Substitutions in a minibinder against an LprI-like protein

The target was the lysozyme inhibitor LprI-like N-terminal domain-containing protein from Devosia.

Target sequence: MLKRYLFVLPMLLLISPGQADDVLDELSARSHVPVGELEDILADCETTQMAMNLCAFYDFVEADMNLEKIVQDNAEGMSKTETKAHLDEIAAWRSEAEGECNAAADEEAEGGSMRPMVYSYCMQEKLDQRATEEVEG

Starting binder, 86 residues: NEEEKENQEIIEETEEIIEEIEEVIEKRPKKLSKKKEEILEAYMESYEKTQERFEKAKKEKAPKPQLMFLKLKLLRLLKKIQRLLK

Folding the sequences together gives this model.
């Protein structure tokens, strides 16, 4: 009686680490695709253009969340005025990066179905580079 | 044909990226923190799987979108490894 209940509880806890993928949750929110369906698609990124696009989007979202965390951590040592100024600077930089990556995706993909993939990897690289600059200071 | 030449260029660029990844790994610092070694191991696992898929795609004459996806993924891994190993 108690033995079977305790065994089930450890099994549930072992399964829970898969649901702690914050990137996957955010990808689900942004893509409007349920997490379970994303897990199936992301298991083989090369099967379709949609899968390649979503795998690239995952990498973009991961980089975006990493930058956001670094900026939030840096803000803990700033005044409210300094925080607002820095967040405004990040927003301006992001707007410029989005424009550049939209232009790059338009040029490389020419409106084709691989456009989201090209955009996502362009953004991912810009986000990673910005994150490095934020850490080094 | 023009598509074949474009694909060949992507393949050649991808092979250069692979060579650079191999060189960066070979010349890595001898002393890495335990945390950096764990991260590098994860990147190497992703690299090995992606390189295997690239070789298969090359043999099967995969279309441009698949070749571009693999190139961009390998280029991303190269940059991650370079930043890790600074």
């Amino acid at each position: 009686m108690l033995k079977r209940y305790l065994f089930v509880l450890p099994m549930l806890l072992l399964i829970s680490p898969g649901q702690a993928d914050d990137v996957l949750d955010e990808l689900s929110a942004r893509s409007h695709v349920p997490v379970g369906e994303l897990e199936d698609i992301l298991a083989d990124c090369e099967t379709t253009q949609m899968a390649m696009n979503l795998c690239a989007f995952y990498d973009f979202v991961e980089a975006d969340m990493n930058l956001e965390k670094i900026v939030q951590d840096n803000a803990e040592g700033m005044s409210k005025t300094e925080t607002k100024a820095h967040l405004d600077e990040i927003a301006a930089w992001r707007s410029e990066a989005e424009g550049e990556c939209n232009a790059a995706a338009d040029e490389e993909a020419e409106g084709g179905s691989m456009r989201p993939m090209v955009y996502s990897y362009c953004m991912q690289e810009k986000l990673d580079q910005r994150a490095t600059e934020e850490v080094e200071g | 044909n023009e598509e074949e030449k474009e694909n060949q260029e992507i393949i050649e660029e991808t092979e250069e990226i692979i060579e650079e990844i191999e060189e960066v790994i070979e010349k890595r610092p001898k002393k890495l923190s335990k945390k950096k070694e764990e991260i590098l191991e994860a990147y190497m696992e992703s690299y090995e799987k992606t390189q295997e898929r690239f070789e298969k795609a090359k043999k099967e004459k995969a279309p441009k979108p698949q070749l571009m996806f693999l190139k961009l993924k390998l280029l991303r891994l190269l940059k991650k490894i370079q930043r890790l190993l600074k």

All structures and binding outcomes described here were computed, and none came from an experiment.

The first mutant, R83E, reversed a charge in the binder's third helix, where R83 formed a salt bridge with target E125 and lay against D128. The predicted effect was negative. The mutant had no reliable placement on the target, plausibly because glutamate turned attraction to these acidic residues into repulsion.

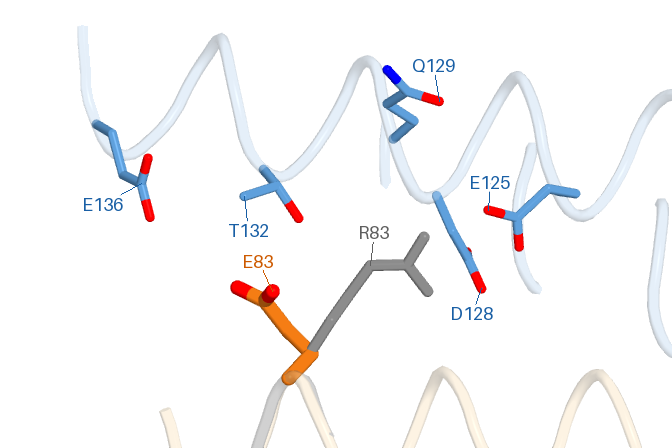
R83E laid onto the parent's pose near target E125, D128 and Q129, with the old side chain gray, the new one orange and target residues blue. In every panel, a dashed line is a polar contact in that particular model; the discussion ignores those that don't recur across predictions.

Q66R/M68Q/L70A altered the same helix, where Q66 hydrogen-bonded to target E46, M68 rested on M117 and L70 grazed E46. This mutant was predicted to bind worse, and its position was uncertain. Losing hydrophobic side chains may have mattered, but no single substitution could be blamed.

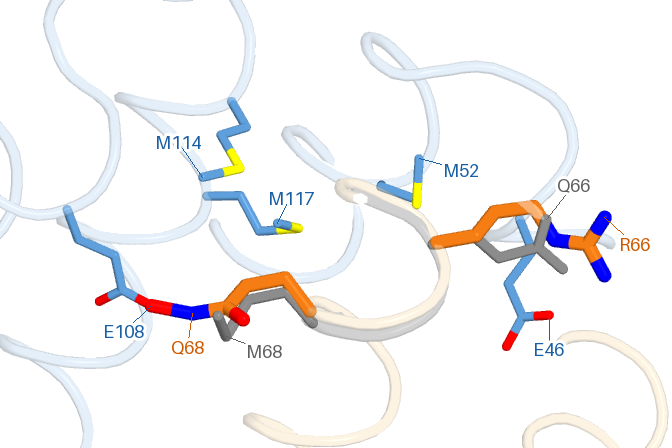
Q66R and M68Q near target E46, M114 and M117.

In K64N/F69L/K86R, the original K64 brushed target E108 and M114, and K86 paired with E136. Binder F69 sat in a pocket formed by target C45, E46, M52, C55, M117 and Y121. The mutant was far inferior by the score, with no dependable binding mode. Loss of the well-surrounded ring was the likeliest cause.

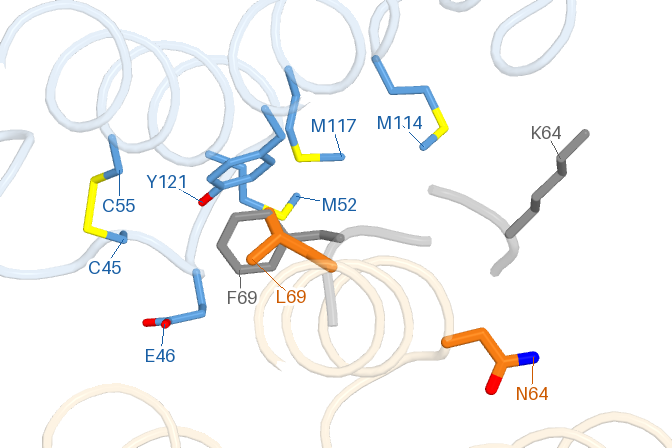
F69L and K64N with target M52, M114, M117 and Y121.

F69V changed only that pocket residue. It was predicted to diminish binding sharply, and no convincing complex emerged. Valine is hydrophobic but short and branched near the backbone, so it probably could not fill the space left by the ring.

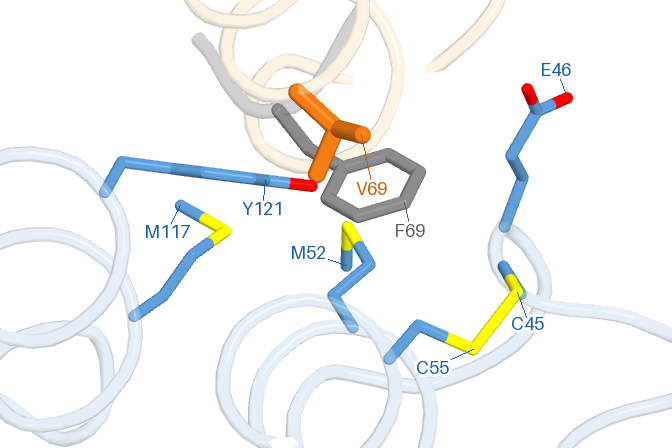
F69V among target M52, C55, M117 and Y121.

K79L replaced a third-helix lysine that lightly touched target E125. The substitution was predicted to be harmful and left the binder's placement unresolved. Charges attract without close packing, so the lysine may have contributed more than its slight contact suggested.

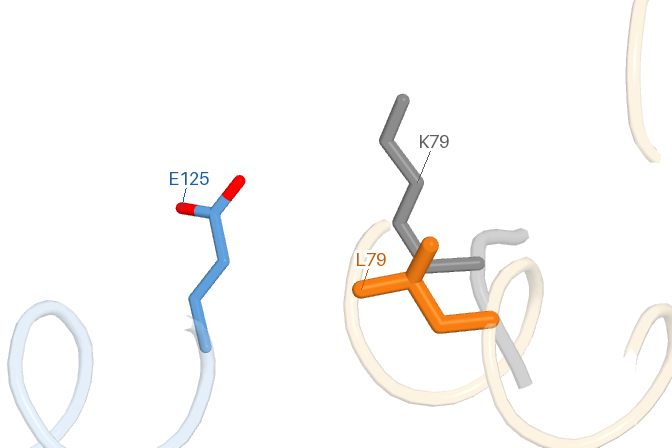
K79L beside target E125.

With the starting design still the parent, F69Y added a hydroxyl to the ring lying among target M52, M117 and Y121. It was predicted to boost binding greatly, and the mutant became the parent. Y69 touched the same target residues as F69, so the contacts did not explain the gain. Tyrosine may have preserved the aromatic fit while better suiting the pocket's polar groups.

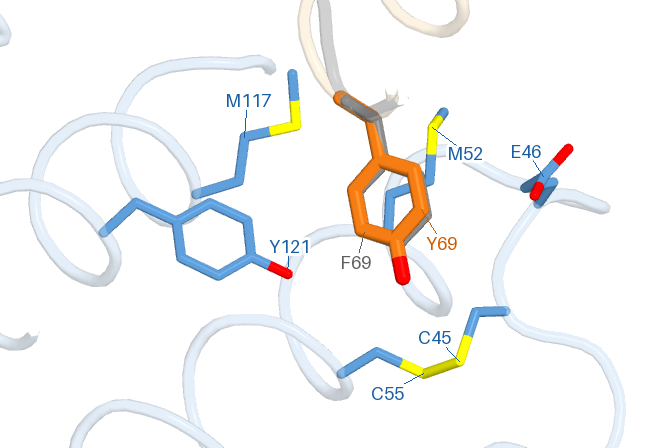
F69Y with target C45, E46, M52, C55, M117 and Y121.

K80L removed a third-helix lysine in marginal contact with target Q124 and D128. The predicted effect was strongly negative, and the binder could not be placed with confidence. As at position 79, a positive charge near the target's acidic patch appeared useful.

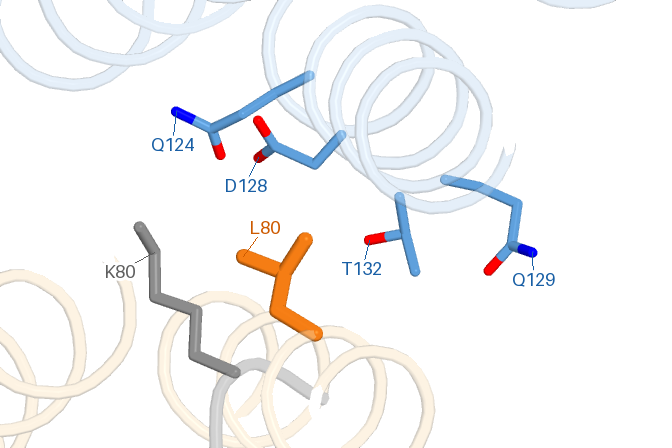
K80L near target Q124, D128, Q129 and T132.

K35E reversed a charge in the binder's second helix, at a position with no consistent target contact. It was predicted to be harmless, but offered no gain and was not kept. E35 also stayed clear of the target, which probably explained the tolerance.

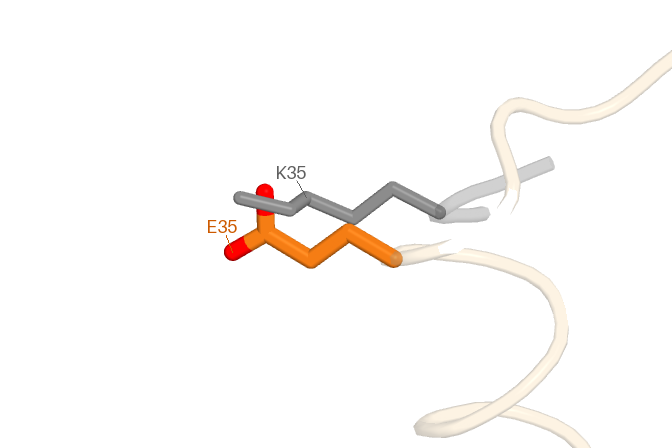
K35E, with no target residue close enough to show.

K31H changed a binder loop residue that likewise lay outside the interface. Predicted binding was essentially unchanged, and the parent was retained. The histidine found no lasting partner on the target either.

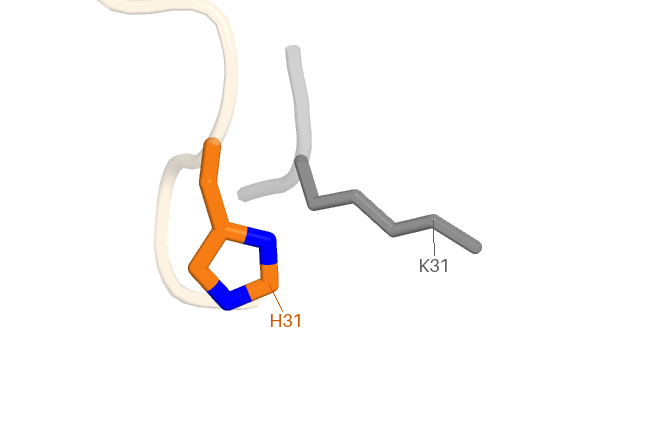
K31H, with no target residue nearby.

R53F/P65L/Y69Q replaced second-helix R53, which formed a salt bridge with target E46, third-helix P65, which leaned on M114, and the pocket tyrosine. This mutant was predicted to bind much worse and had no well-defined pose. Loss of the ring fitted the earlier results at position 69, although either accompanying substitution could have contributed.

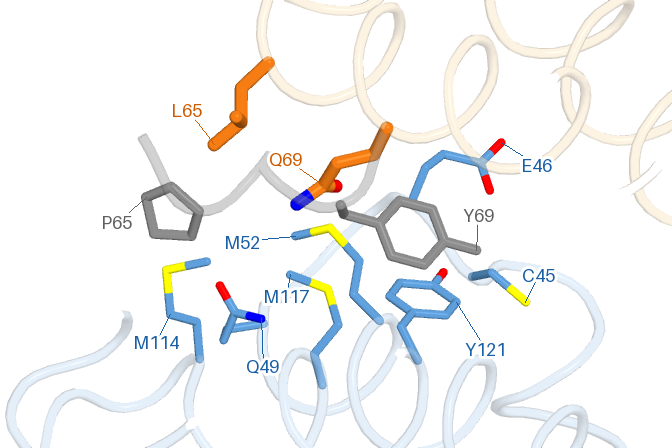
Y69Q and P65L near target E46, M52, M114 and Y121.

M68D put aspartate where the binder's methionine had packed against target M117. The result was far inferior by the score, and its contacts could not be assigned reliably. A short, charged side chain would be expected to lose hydrophobic packing and be costly to shield from water.

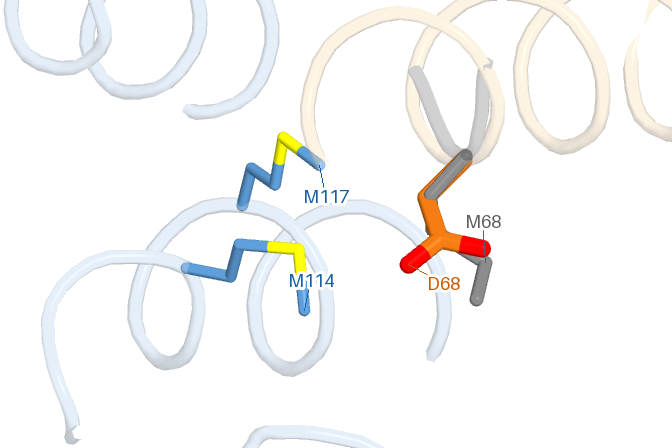
M68D laid onto the parent's pose beside target M114 and M117.

P65L was then made alone, replacing the proline that met target M114. It was predicted to be very harmful, with no trustworthy bound arrangement. Proline is compact and often favorable near the start of a helix, so leucine may have disturbed either the local backbone or the fit.

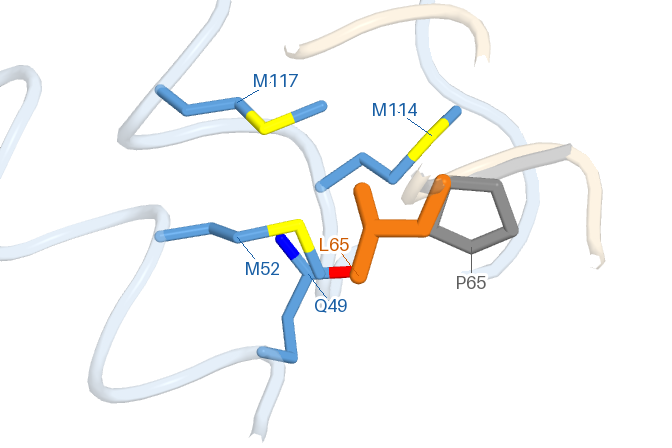
P65L laid onto the parent's pose near target Q49, M52, M114 and M117.

A42E replaced a second-helix alanine that made no regular contact with the target. The predicted effect was positive, and this mutant became the parent. E42 did not engage the target either, but binder Q66 gained packing against target E46, and binder R83 gained a hydrogen bond to target Q129. The benefit was presumably indirect, by a route the contacts did not reveal.

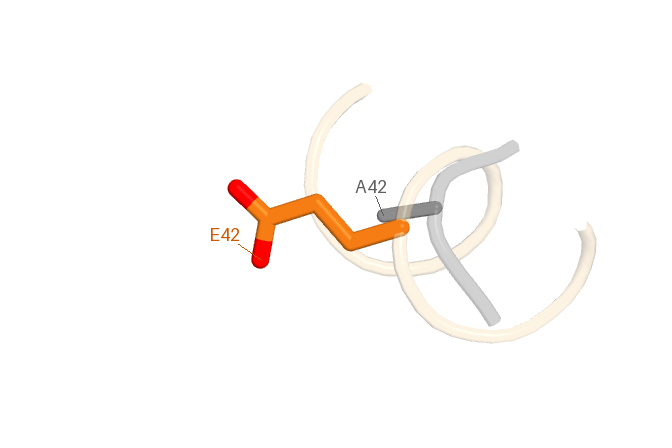
A42E, with no target residue within drawing range.

K80L was tried again in this parent, where K80 formed a salt bridge with target D128. The mutant was predicted to bind worse. L80 only skimmed D128 and could not pair with its charge, supporting an electrostatic role for the lysine in both backgrounds.

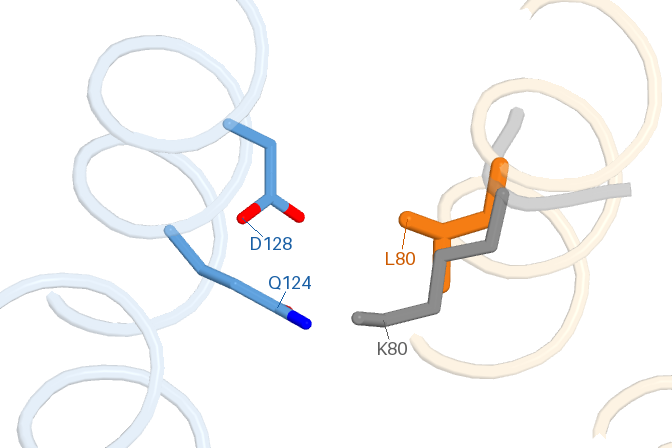
K80L beside target Q124 and D128.

Y69W/R76Y/K80T enlarged the pocket ring and removed the lysine paired with target D128. It also replaced third-helix R76, which lay along target Y121, Q124 and E125, hydrogen-bonded to Q124 and formed salt bridges with E125 and D128. The combination was predicted to diminish binding severely and gave no credible pose. Tryptophan may have been too bulky, or the lost positive charges may have been responsible.

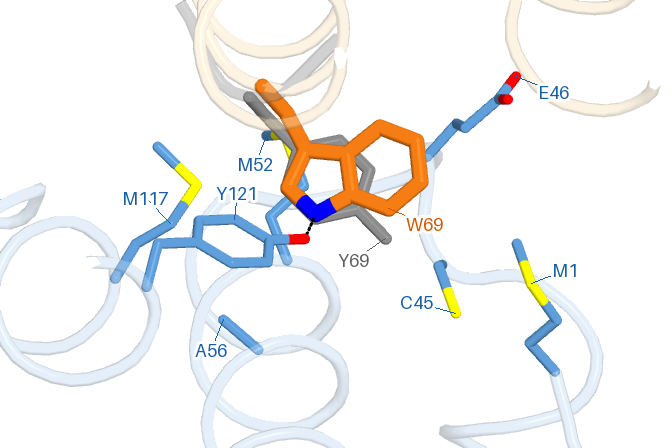
Y69W among target C45, E46, M52, M117 and Y121.

R53S/Q66K/R76M changed that same R76, together with binder R53 and Q66, which held target E46 by a salt bridge and a hydrogen bond, respectively. Superior by the score, this mutant became the parent. The roles around E46 were exchanged, with S53 supplying the hydrogen bond and K66 the salt bridge. M76 kept the packing against target Y121, Q124 and E125 without arginine's polar bonds, while binder Y69 lost contact with target C55. A long, flexible side chain thus seemed sufficient at position 76 in this setting, although the gain could not be assigned to one substitution.

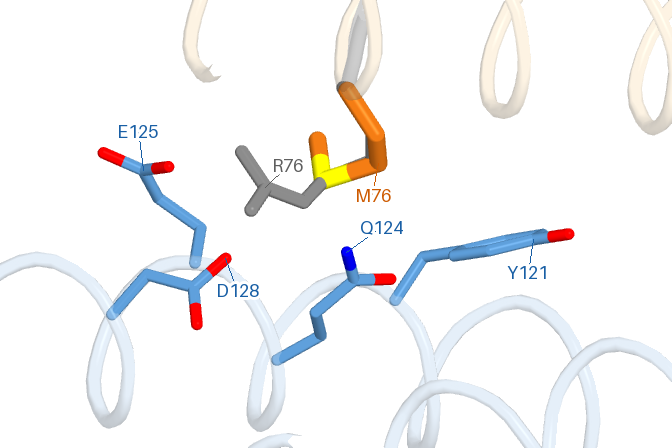
R76M against target Y121, Q124, E125 and D128.

Y69E/K73H/M76R altered the binder around target Y121, which Y69 and M76 packed against and K73 touched only faintly. The predicted effect was strongly negative, and the binding geometry was uncertain. Arginine had served at position 76 in earlier parents, so suspicion fell mainly on E69, which put a negative charge in a largely hydrophobic pocket beside target E46.

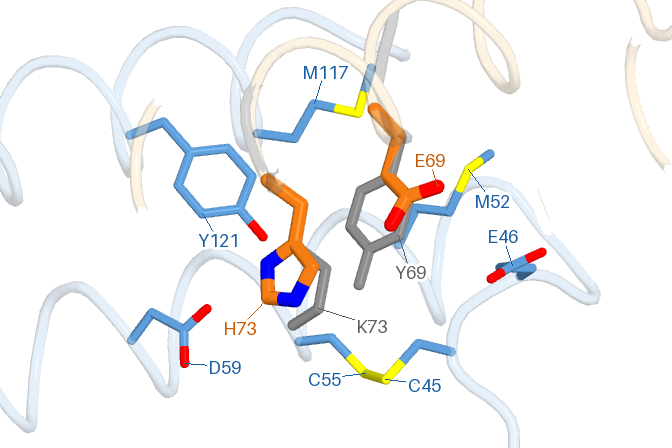
Y69E and K73H laid onto the parent's pose near target E46, M52, D59 and Y121.

In P65L/M68F/L70Y, the original P65 lightly met target Q49, M52, M114 and M117, M68 rested on E108, M114 and M117, and L70 grazed E46. The mutant was predicted to bind far worse. L65 packed more closely against the proline's neighbors, F68 traded target M117 for V118, and Y70 packed against and hydrogen-bonded to E46. However, binder S53 and K66 lost their polar bonds to E46, and Y69 lost target Y121. The larger side chains apparently made their contacts at the expense of more valuable ones.

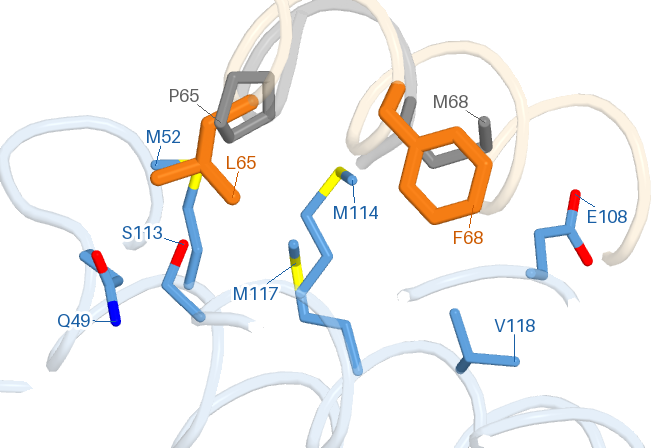
P65L and M68F with target Q49, M52, E108, M114, M117 and V118.

The best design overall carried A42E/R53S/Q66K/F69Y/R76M. It had a confidently modelled interface and was predicted to bind far better than the starting design.

Final binder: NEEEKENQEIIEETEEIIEEIEEVIEKRPKKLSKKKEEILEEYMESYEKTQESFEKAKKEKAPKPKLMYLKLKLLMLLKKIQRLLK

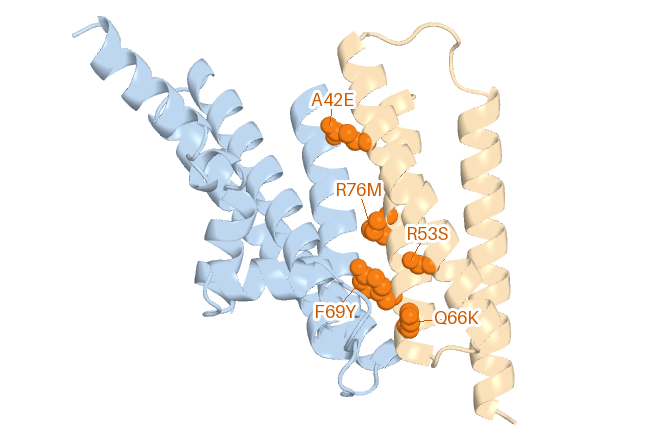
The final complex, with the target pale blue, the binder pale orange and side chains that differ from the start shown as orange spheres.

The predictions favored a binder whose third helix carried most of the interface, centered on tyrosine at position 69 against target E46, M52, M117 and Y121. Around it they favored proline at 65 and methionine at 68, facing target M114 and M117, while the unvaried L72 covered V118 and Y121. Serine at 53 and lysine at 66, both bonding to target E46, were favored as a set with methionine at 76. Toward target E125 and D128, the preference was for positive side chains at binder positions 79, 80 and 83, even where direct contact was light. The predictions argued against removing those charges, putting a nonaromatic residue at 69 or aspartate at 68, and adding bulk around position 65, even when it created new contacts.